# Varying a nanobody against co-chaperone protein HscB homolog

Target, co-chaperone protein HscB homolog: MQNYFELFSLTPNFNVDLTLLESAYQQQVSKFHPDKFATHSDQEKSLALQNTSLINTAYDTLKSALLRATYLLELEGVNAFDEKDTQMDMEFLLAQIELREALESIESHQDELALDEFIDQVTGKIKLNIEHITQAFNANNQTQTIKNLVRELKFYEQLNLQAKQLMDEWI

Starting nanobody, numbered sequentially along the chain: QLQLVESGGGLVQAGGSLRLSCTASGSTHSMGWFRQGPGKEREFVAYINRNGDETYYADSVKGRFTISRDNAKNTLYLQMNSLKSEDTAVYYCAALKSIRDPDIVWGKGTRVTVSS

Structure prediction before any mutation:
């Protein structure tokens, strides 16, 4: 079965050169451009659209650190978001609560400076988390560590998106 | 919309016991109890994982409070024994909605007053 890395002539790895990935993406999109199929059968045009959709999905997946890490775990048969998994880092749960309360307070006071500082803080947590994911993929037997880090990254990204949307609403 | 409803609060004398309940409108992942005393910030009380086999307690309640859950009833419990005046607070139930969508959902709280 072909995986998303193979579509771009890459070896599965969390470390991805995003410039190289984008270049490979442009080559693949050009390959299936509708103009190249103008005189082909309806079935051939449909396959070209399906390939374009797959290429876009693959690019979006590998471009995102969160989706890339999740996908690499899937290639190993691991579901990072298995609802039956009972492990949760208590320190992280408490941090989630503190961060959500901070954002709620910022929102209720419409404190733009605090919101900007909050976005910077969460962006820093995202960067540090991605560094930890990189280290864990480079080490052996770190699957549970990577699962926990991916769940944390999803929370930070959702929180930061919410904060940025709030900033957009105030401007 | 996942909703949490606490019950079981009330007035109790120091040294007494009280059992709080929190009923969820659907299944939840990890859950916990938090409390906010008069003029204080909300603080952690107790945590329980999805299956109920891992628990944590704040040092101030360890040995006196017991958290438990009944997943068939979507209900979280807090058994509070040897109550002290400093346990006076509004107690809030909190739940992680799911691992995939990691929202924290809060109840509206139930008041516990411990009299001397």
């Amino acid at each position: 079965m072909q995986n998303y890395f193979e579509l771009f002539s890459l070896t599965p790895n969390f470390n991805v050169d995003l410039t190289l990935l984008e270049s490979a993406y442009q080559q693949q999109v050009s390959k299936f451009h509708p103009d190249k199929f103008a005189t082909h059968s309806d079935q051939e045009k449909s396959l070209a659209l399906q390939n374009t959709s797959l290429i876009n999905t693959a690019y979006d997946t590998l471009k995102s650190a969160l989706l890339r890490a999740t996908y690499l775990l899937e290639l190993e048969g691991v579901n990072a978001f298995d609802e039956k998994d009972t492990q949760m880092d208590m320190e992280f749960l408490l941090a989630q609560i503190e961060l959500r309360e901070a954002l709620e307070s910022i929102e209720s006071h419409q404190d733009e400076l605090a919101l900007d500082e909050f976005i910077d803080q969460v962006t820093g947590k995202i960067k540090l988390n991605i560094e930890h994911i990189t280290q864990a993929f480079n080490a052996n037997n770190q699957t549970q560590t990577i699962k926990n880090l991916v769940r944390e990254l999803k929370f930070y990204e959702q929180l930061n998106l919410q904060a940025k949307q709030l900033m957009d609403e105030w401007i | 919309q996942l909703q949490l409803v606490e019950s079981g609060g009330g007035l109790v004398q120091a040294g007494g016991s009280l059992r709080l309940s929190c009923t969820a409108s659907g299944s939840t992942h990890s859950m916990g109890w938090f409390r906010q005393g008069p003029g204080k910030e909300r603080e952690f009380v107790a945590y329980i994982n999805r299956n109920g086999d891992e628990t944590y307690y704040a040092d101030s309640v360890k040995g006196r409070f017991t958290i438990s859950r009944d997943n068939a009833k979507n209900t979280l419990y807090l058994q509070m024994n040897s109550l002290k005046s400093e346990d006076t607070a509004v107690y809030y139930c909190a739940a992680l909605k799911s691992i995939r969508d990691p929202d924290i959902v809060w109840g509206k709280g139930t008041r516990v007053t411990v009299s001397s």

All structures here, and all outcomes judged from their interfaces, are computed rather than measured.

## Round 1

What does D101Q+I104Q do to the starting binder?

Prediction: The pair is highly damaging. Binder I104 originally rests against target I97, while binder D101 has no steady partner, and the variant cannot be placed reliably on the target. Losing a hydrophobic contact is a plausible cause, though the mutations are not tested separately. The starting design remains the baseline, the best design so far, on which each new variant is built.

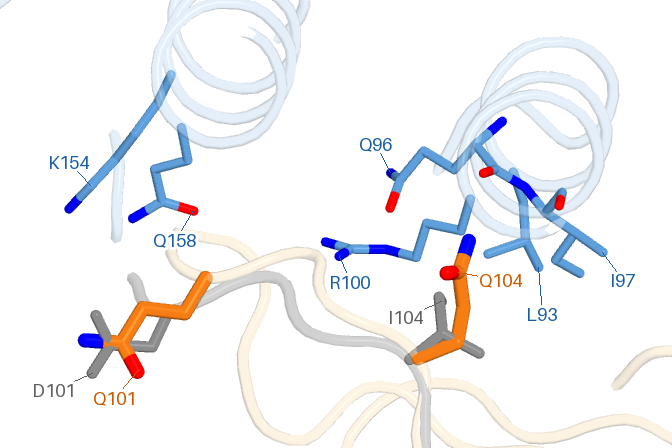
I104Q+D101Q laid onto the baseline pose, with old side chains gray, new ones orange, and target L93, Q96, I97, R100, K154 and Q158 blue. The close-ups each come from a single predicted structure, whose polar contacts are dashed; the text goes by what most predictions agree on, which may be fewer bonds.

## Round 2

How does the binder fare with N51G+R100W?

Prediction: This too is severely damaging, and the baseline stays. There, binder N51 touches target T86, and binder R100 lies against target F81 with backbone hydrogen bonds to target E83 and K154. A flexible glycine or a bulky tryptophan could unsettle these contacts, but the variant has no dependable pose to show how.

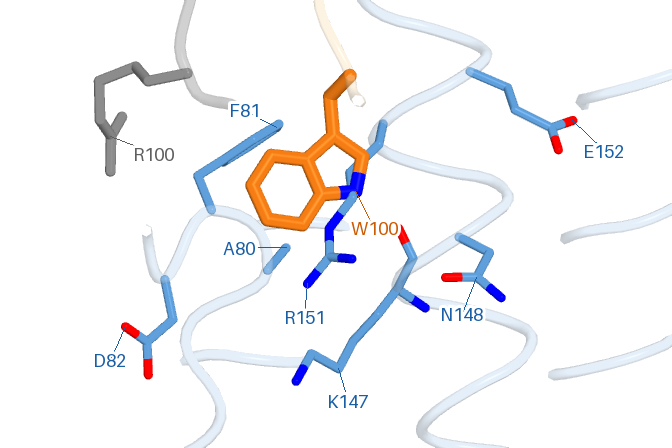
R100W laid onto the baseline pose, near target F81, D82 and R151.

## Round 3

What follows from N49D+D101M?

Prediction: The combination is damaging and is set aside. Binder N49 only grazes target T86, and binder D101 holds no lasting contact. The variant's placement is uncertain, and these sparse contacts do not explain the loss.

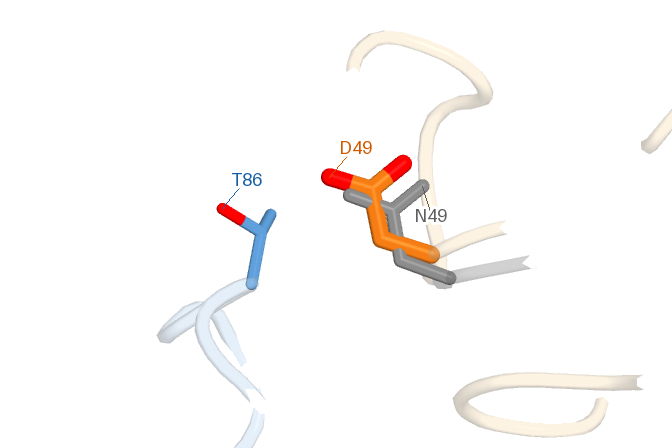
N49D beside target T86.

## Round 4

What happens when D103E lengthens an acidic side chain?

Prediction: It is tolerated, with no clear gain, so the baseline keeps D103. That aspartate forms a salt bridge with target R100, whereas the glutamate only brushes target Q96 and R100. The bridge therefore appears dispensable.

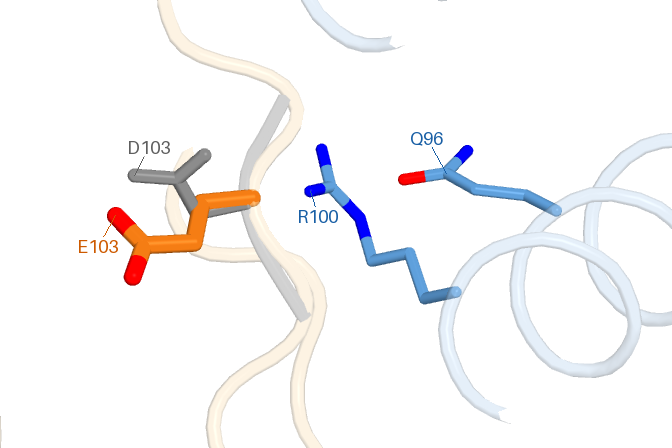
D103E near target Q96 and R100.

## Round 5

What if N49R+R50Q shifts an arginine one position along the binder?

Prediction: The shift is very damaging and is dropped. In the baseline, binder R50 hydrogen bonds to the backbone of target E83, and binder N49 just reaches target T86. The variant finds no reliable pose, perhaps because arginine crowds position 49 or because that bond is lost.

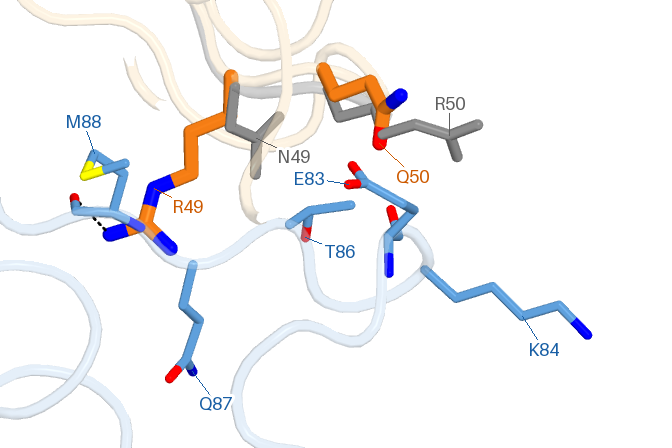
N49R+R50Q beside target E83, K84, T86, Q87 and M88.

## Round 6

How does I99L+R100E compare with the baseline?

Prediction: It is advantageous and becomes the new baseline. Binder L99 keeps the isoleucine's contacts with target F81, E83 and R151. Binder E100, like the arginine, lies against target F81 and makes backbone hydrogen bonds to target E83 and K154.

Reversing the charge removes a likely repulsion from target K154, although it puts an acid near target E83, and binder F44 loses target M90. Relief near the lysine may explain the gain, but neither mutation is isolated.

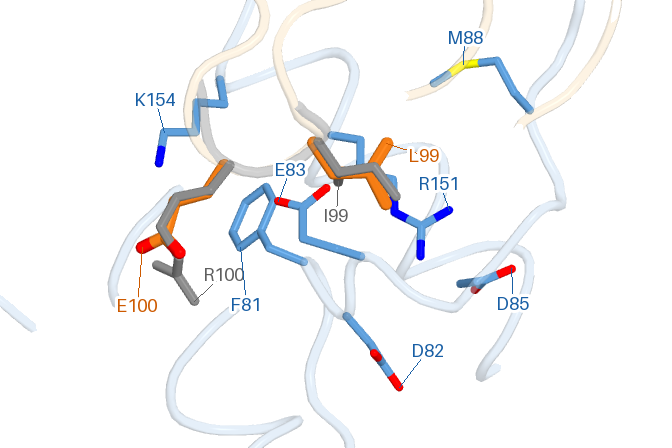
I99L+R100E among target F81, E83, R151 and K154.

## Round 7

What comes of shortening a side chain with I104A?

Prediction: This single mutation is highly damaging, so isoleucine stays. Binder I104 fits against I97 and R100 on a target helix, while alanine scarcely reaches target Q96 and I97. Binder L99 also loses its packing with target E83, and binder P102 its backbone hydrogen bond to target R100. Position 104 seems to need hydrophobic bulk, which also fits round 1.

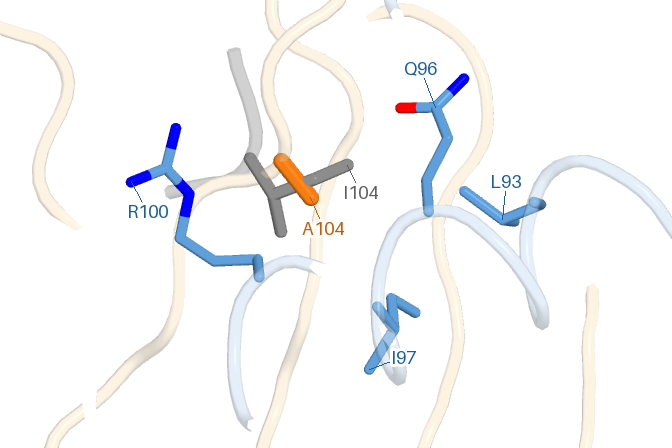
I104A facing target L93, Q96, I97 and R100.

## Round 8

Where does Y56H+D103S leave the design?

Prediction: The pair is tolerated, leaving the design about level, and is not carried forward. Histidine at binder position 56 covers target M90 as tyrosine does. Serine at 103 gives up the salt bridge to target R100, while binder E100 gains one with target K154, which may compensate.

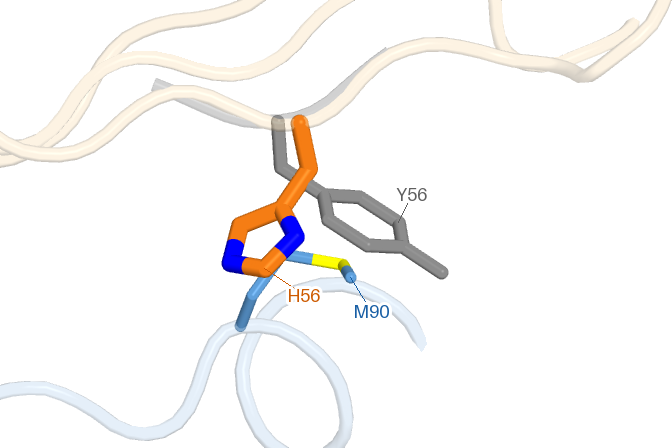
Y56H beside target M90.

## Round 9

What is the effect of a large aromatic ring, through D103W?

Prediction: The mutation is damaging, and the baseline holds. Tryptophan lies against target R100 in place of the salt bridge, and binder I104 loses its own contact with that arginine, although binder F44 regains target M90. Since rounds 4 and 8 give up the bridge without clear cost, the ring's bulk is the likelier problem.

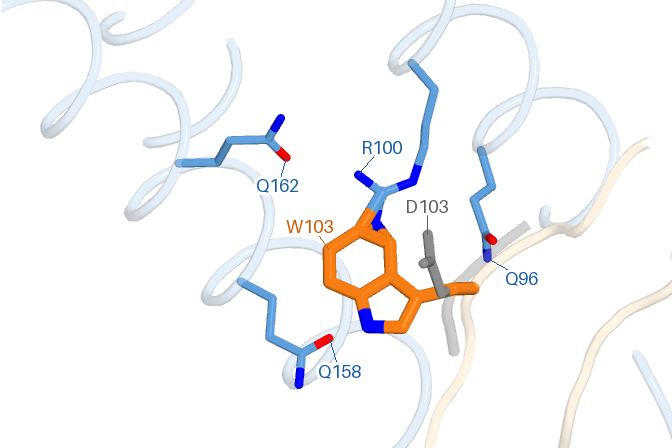
D103W among target Q96, R100, Q158 and Q162.

## Round 10

How does the design respond to H29N+D103E?

Prediction: Together they are advantageous, and both enter the baseline. Binder position 29 trades a hydrogen bond to the backbone of target D85 for one to target E83. Binder position 103 exchanges its salt bridge for a backbone hydrogen bond to target Q158, and binder L96 now meets target F155.

Binder E100 no longer sits near the like charge of target E83 and loses its backbone bond there, as binder P102 does with target R100. D103E alone is neutral on the earlier baseline, which suggests that H29N or the pairing matters.

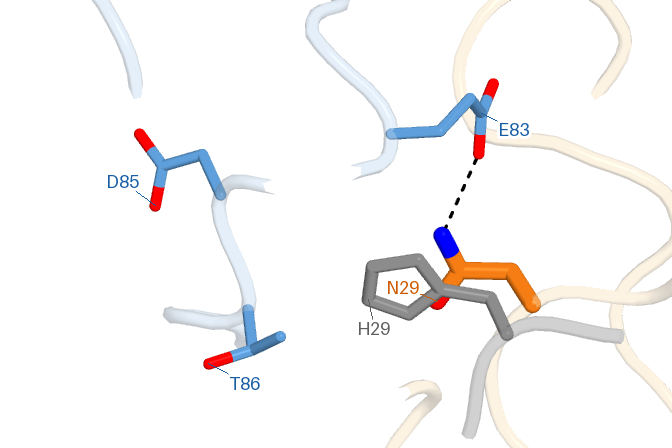
H29N near target E83, D85 and T86.

## Round 11

What does E54T+P102L bring?

Prediction: The result is strongly damaging, and neither mutation is kept. Binder P102 sits against target K154, F155 and Q158. Leucine keeps the first two, adds target F92 and a backbone bond to target R100, but leaves Q158. Binder L96 also loses target F155, and binder D101 its hydrogen bond to target Q158.

Binder position 54 gives up only a faint touch on target T86, so suspicion falls, without proof, on losing the rigid proline.

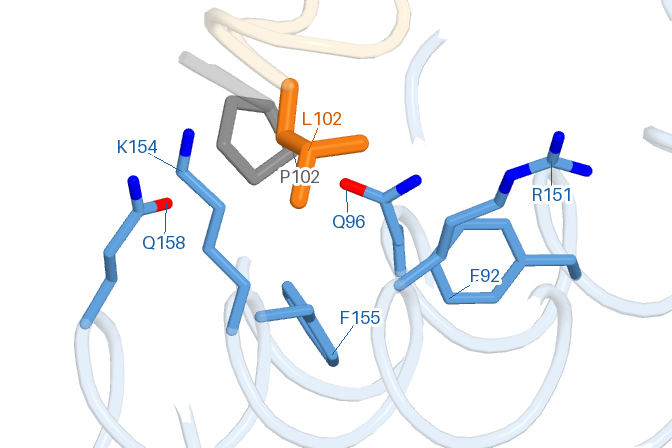
P102L among target F92, K154, F155 and Q158.

## Round 12

What happens when Y47M replaces a ring with a flexible chain?

Prediction: Methionine is advantageous and joins the baseline. Binder Y47 at this stage contacts only target M90, whereas M47 reaches target M90, L93 and L94. A pliable nonpolar side chain probably follows this hydrophobic helix surface better than a flat ring.

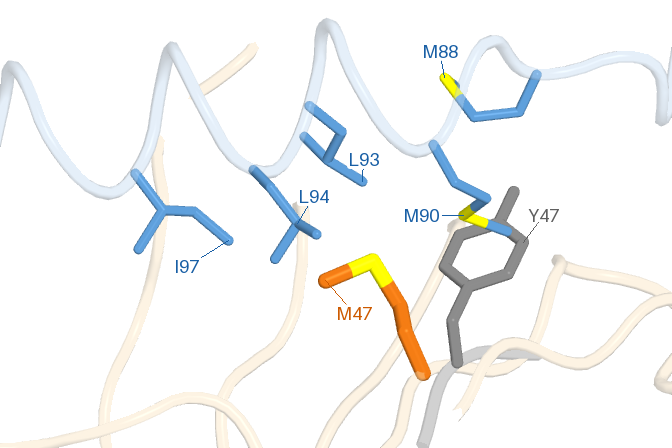
Y47M facing target M88, M90, L93, L94 and I97.

## Round 13

How do the charge changes in S30D+E100K play out?

Prediction: They are damaging, so the baseline is unchanged. Binder D30 presses on target M88 and L93, which serine only skims. Binder K100 gains a backbone bond to target E83 but leaves target F81. Among other shifts, binder M47 trades target L94 for M88, and binder L96 loses target F155.

Placing an acid against nonpolar residues could be costly, as could returning a positive charge near target K154. This round cannot separate the two.

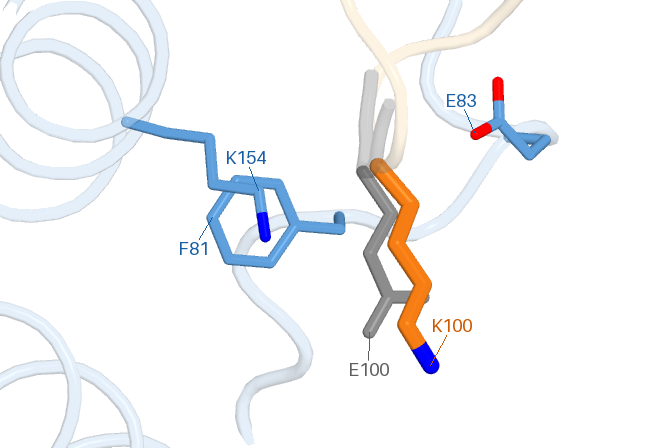
E100K near target F81, E83 and K154.

## Round 14

What does P102M do on its own?

Prediction: It is severely damaging, and proline stays. Methionine makes a backbone hydrogen bond to target R100 but forfeits the packing with target K154, F155 and Q158. Binder M47, L96 and E100 lose target L94, F155 and F81 respectively, despite new hydrogen bonds to target E83. As in round 11, proline may be holding the binder loop in a shape that supports other contacts.

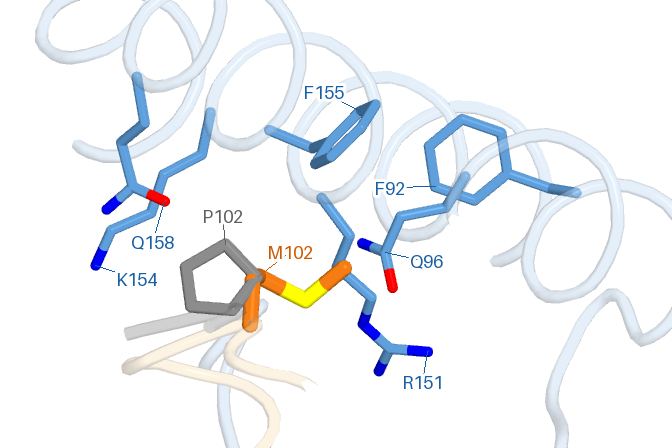
P102M near target R151, K154, F155 and Q158.

## Round 15

What is the outcome of S98F?

Prediction: Phenylalanine is very damaging here and is not adopted. Binder S98 hardly meets target E83, while the ring lies against it. Binder R50 and Y56 gain contacts, but binder I104 loses target R100. A large nonpolar group probably suits this acidic loop residue poorly, since it can displace water without offering a hydrogen bond.

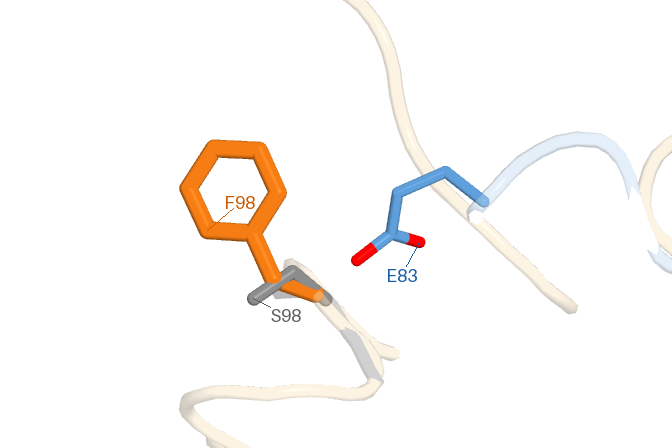
S98F beside target E83.

## Round 16

How does N51T+I104G turn out?

Prediction: The pair is highly damaging and is discarded. Binder T51 preserves the contact with target T86. Binder G104 makes a backbone bond to target Q96 but has no side chain to cover target I97 and R100. Elsewhere, contacts grow along the target loop, while binder M47, L96 and D101 lose target L94, F155 and Q158 respectively. Given round 7, removing isoleucine is probably enough to explain the result.

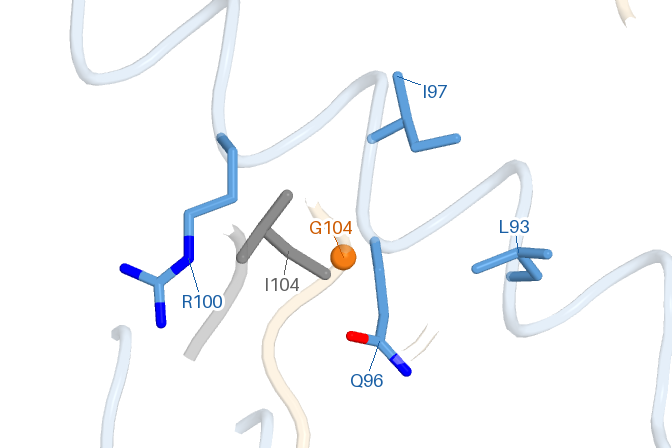
I104G facing target L93, Q96, I97 and R100.

## Round 17

What results from I48L+S98M?

Prediction: The effect is strongly damaging, and the baseline stands. Binder position 48 only grazes target M90 with either residue. Binder M98 lies against target E83, and binder I104 again loses target R100, even as binder N49 and R50 gain polar contacts with the target loop. The resemblance to round 15 suggests that bulk at 98 is responsible, though I48L may contribute.

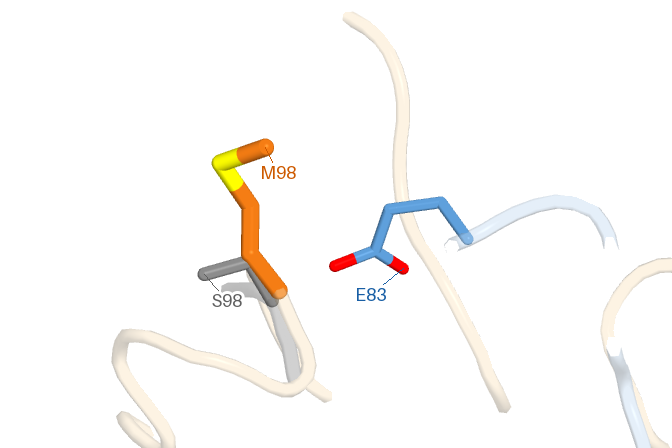
S98M beside target E83.

## The best design

The best design carries H29N+Y47M+I99L+R100E+D103E. It is predicted to be far better than the start, with a confidently modelled interface.

Its sequence: QLQLVESGGGLVQAGGSLRLSCTASGSTNSMGWFRQGPGKEREFVAMINRNGDETYYADSVKGRFTISRDNAKNTLYLQMNSLKSEDTAVYYCAALKSLEDPEIVWGKGTRVTVSS

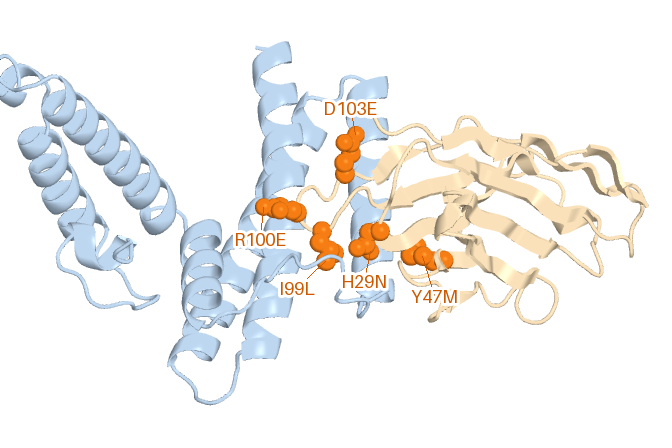
The final complex, with the target pale blue, the binder pale orange, and side chains that differ from the start as orange spheres.

## What this target wants from a binder

The predictions favor hydrophobic cover for the target's helical M90, L93, L94 and I97, supplied by binder F34, F44, M47, Y56, I104 and W106. Single mutations support methionine over tyrosine at 47 and isoleucine over alanine at 104. Alongside, binder R42 forms a salt bridge with target E101.

At target K154, F155 and Q158, the models favor proline at binder position 102, accompanied by L96 and D101. Along the target loop from F81 to T86, they favor a mostly polar set of binder residues, N29, N49, R50, N51 and E100, plus nonpolar L99, although that evidence comes from paired mutations.

The predictions argue against shrinking binder I104, replacing P102, placing large nonpolar side chains at 98, or putting tryptophan at 103, where smaller polar residues are accepted. Extra contacts with the target loop are not predicted to make up for lost packing on its helices.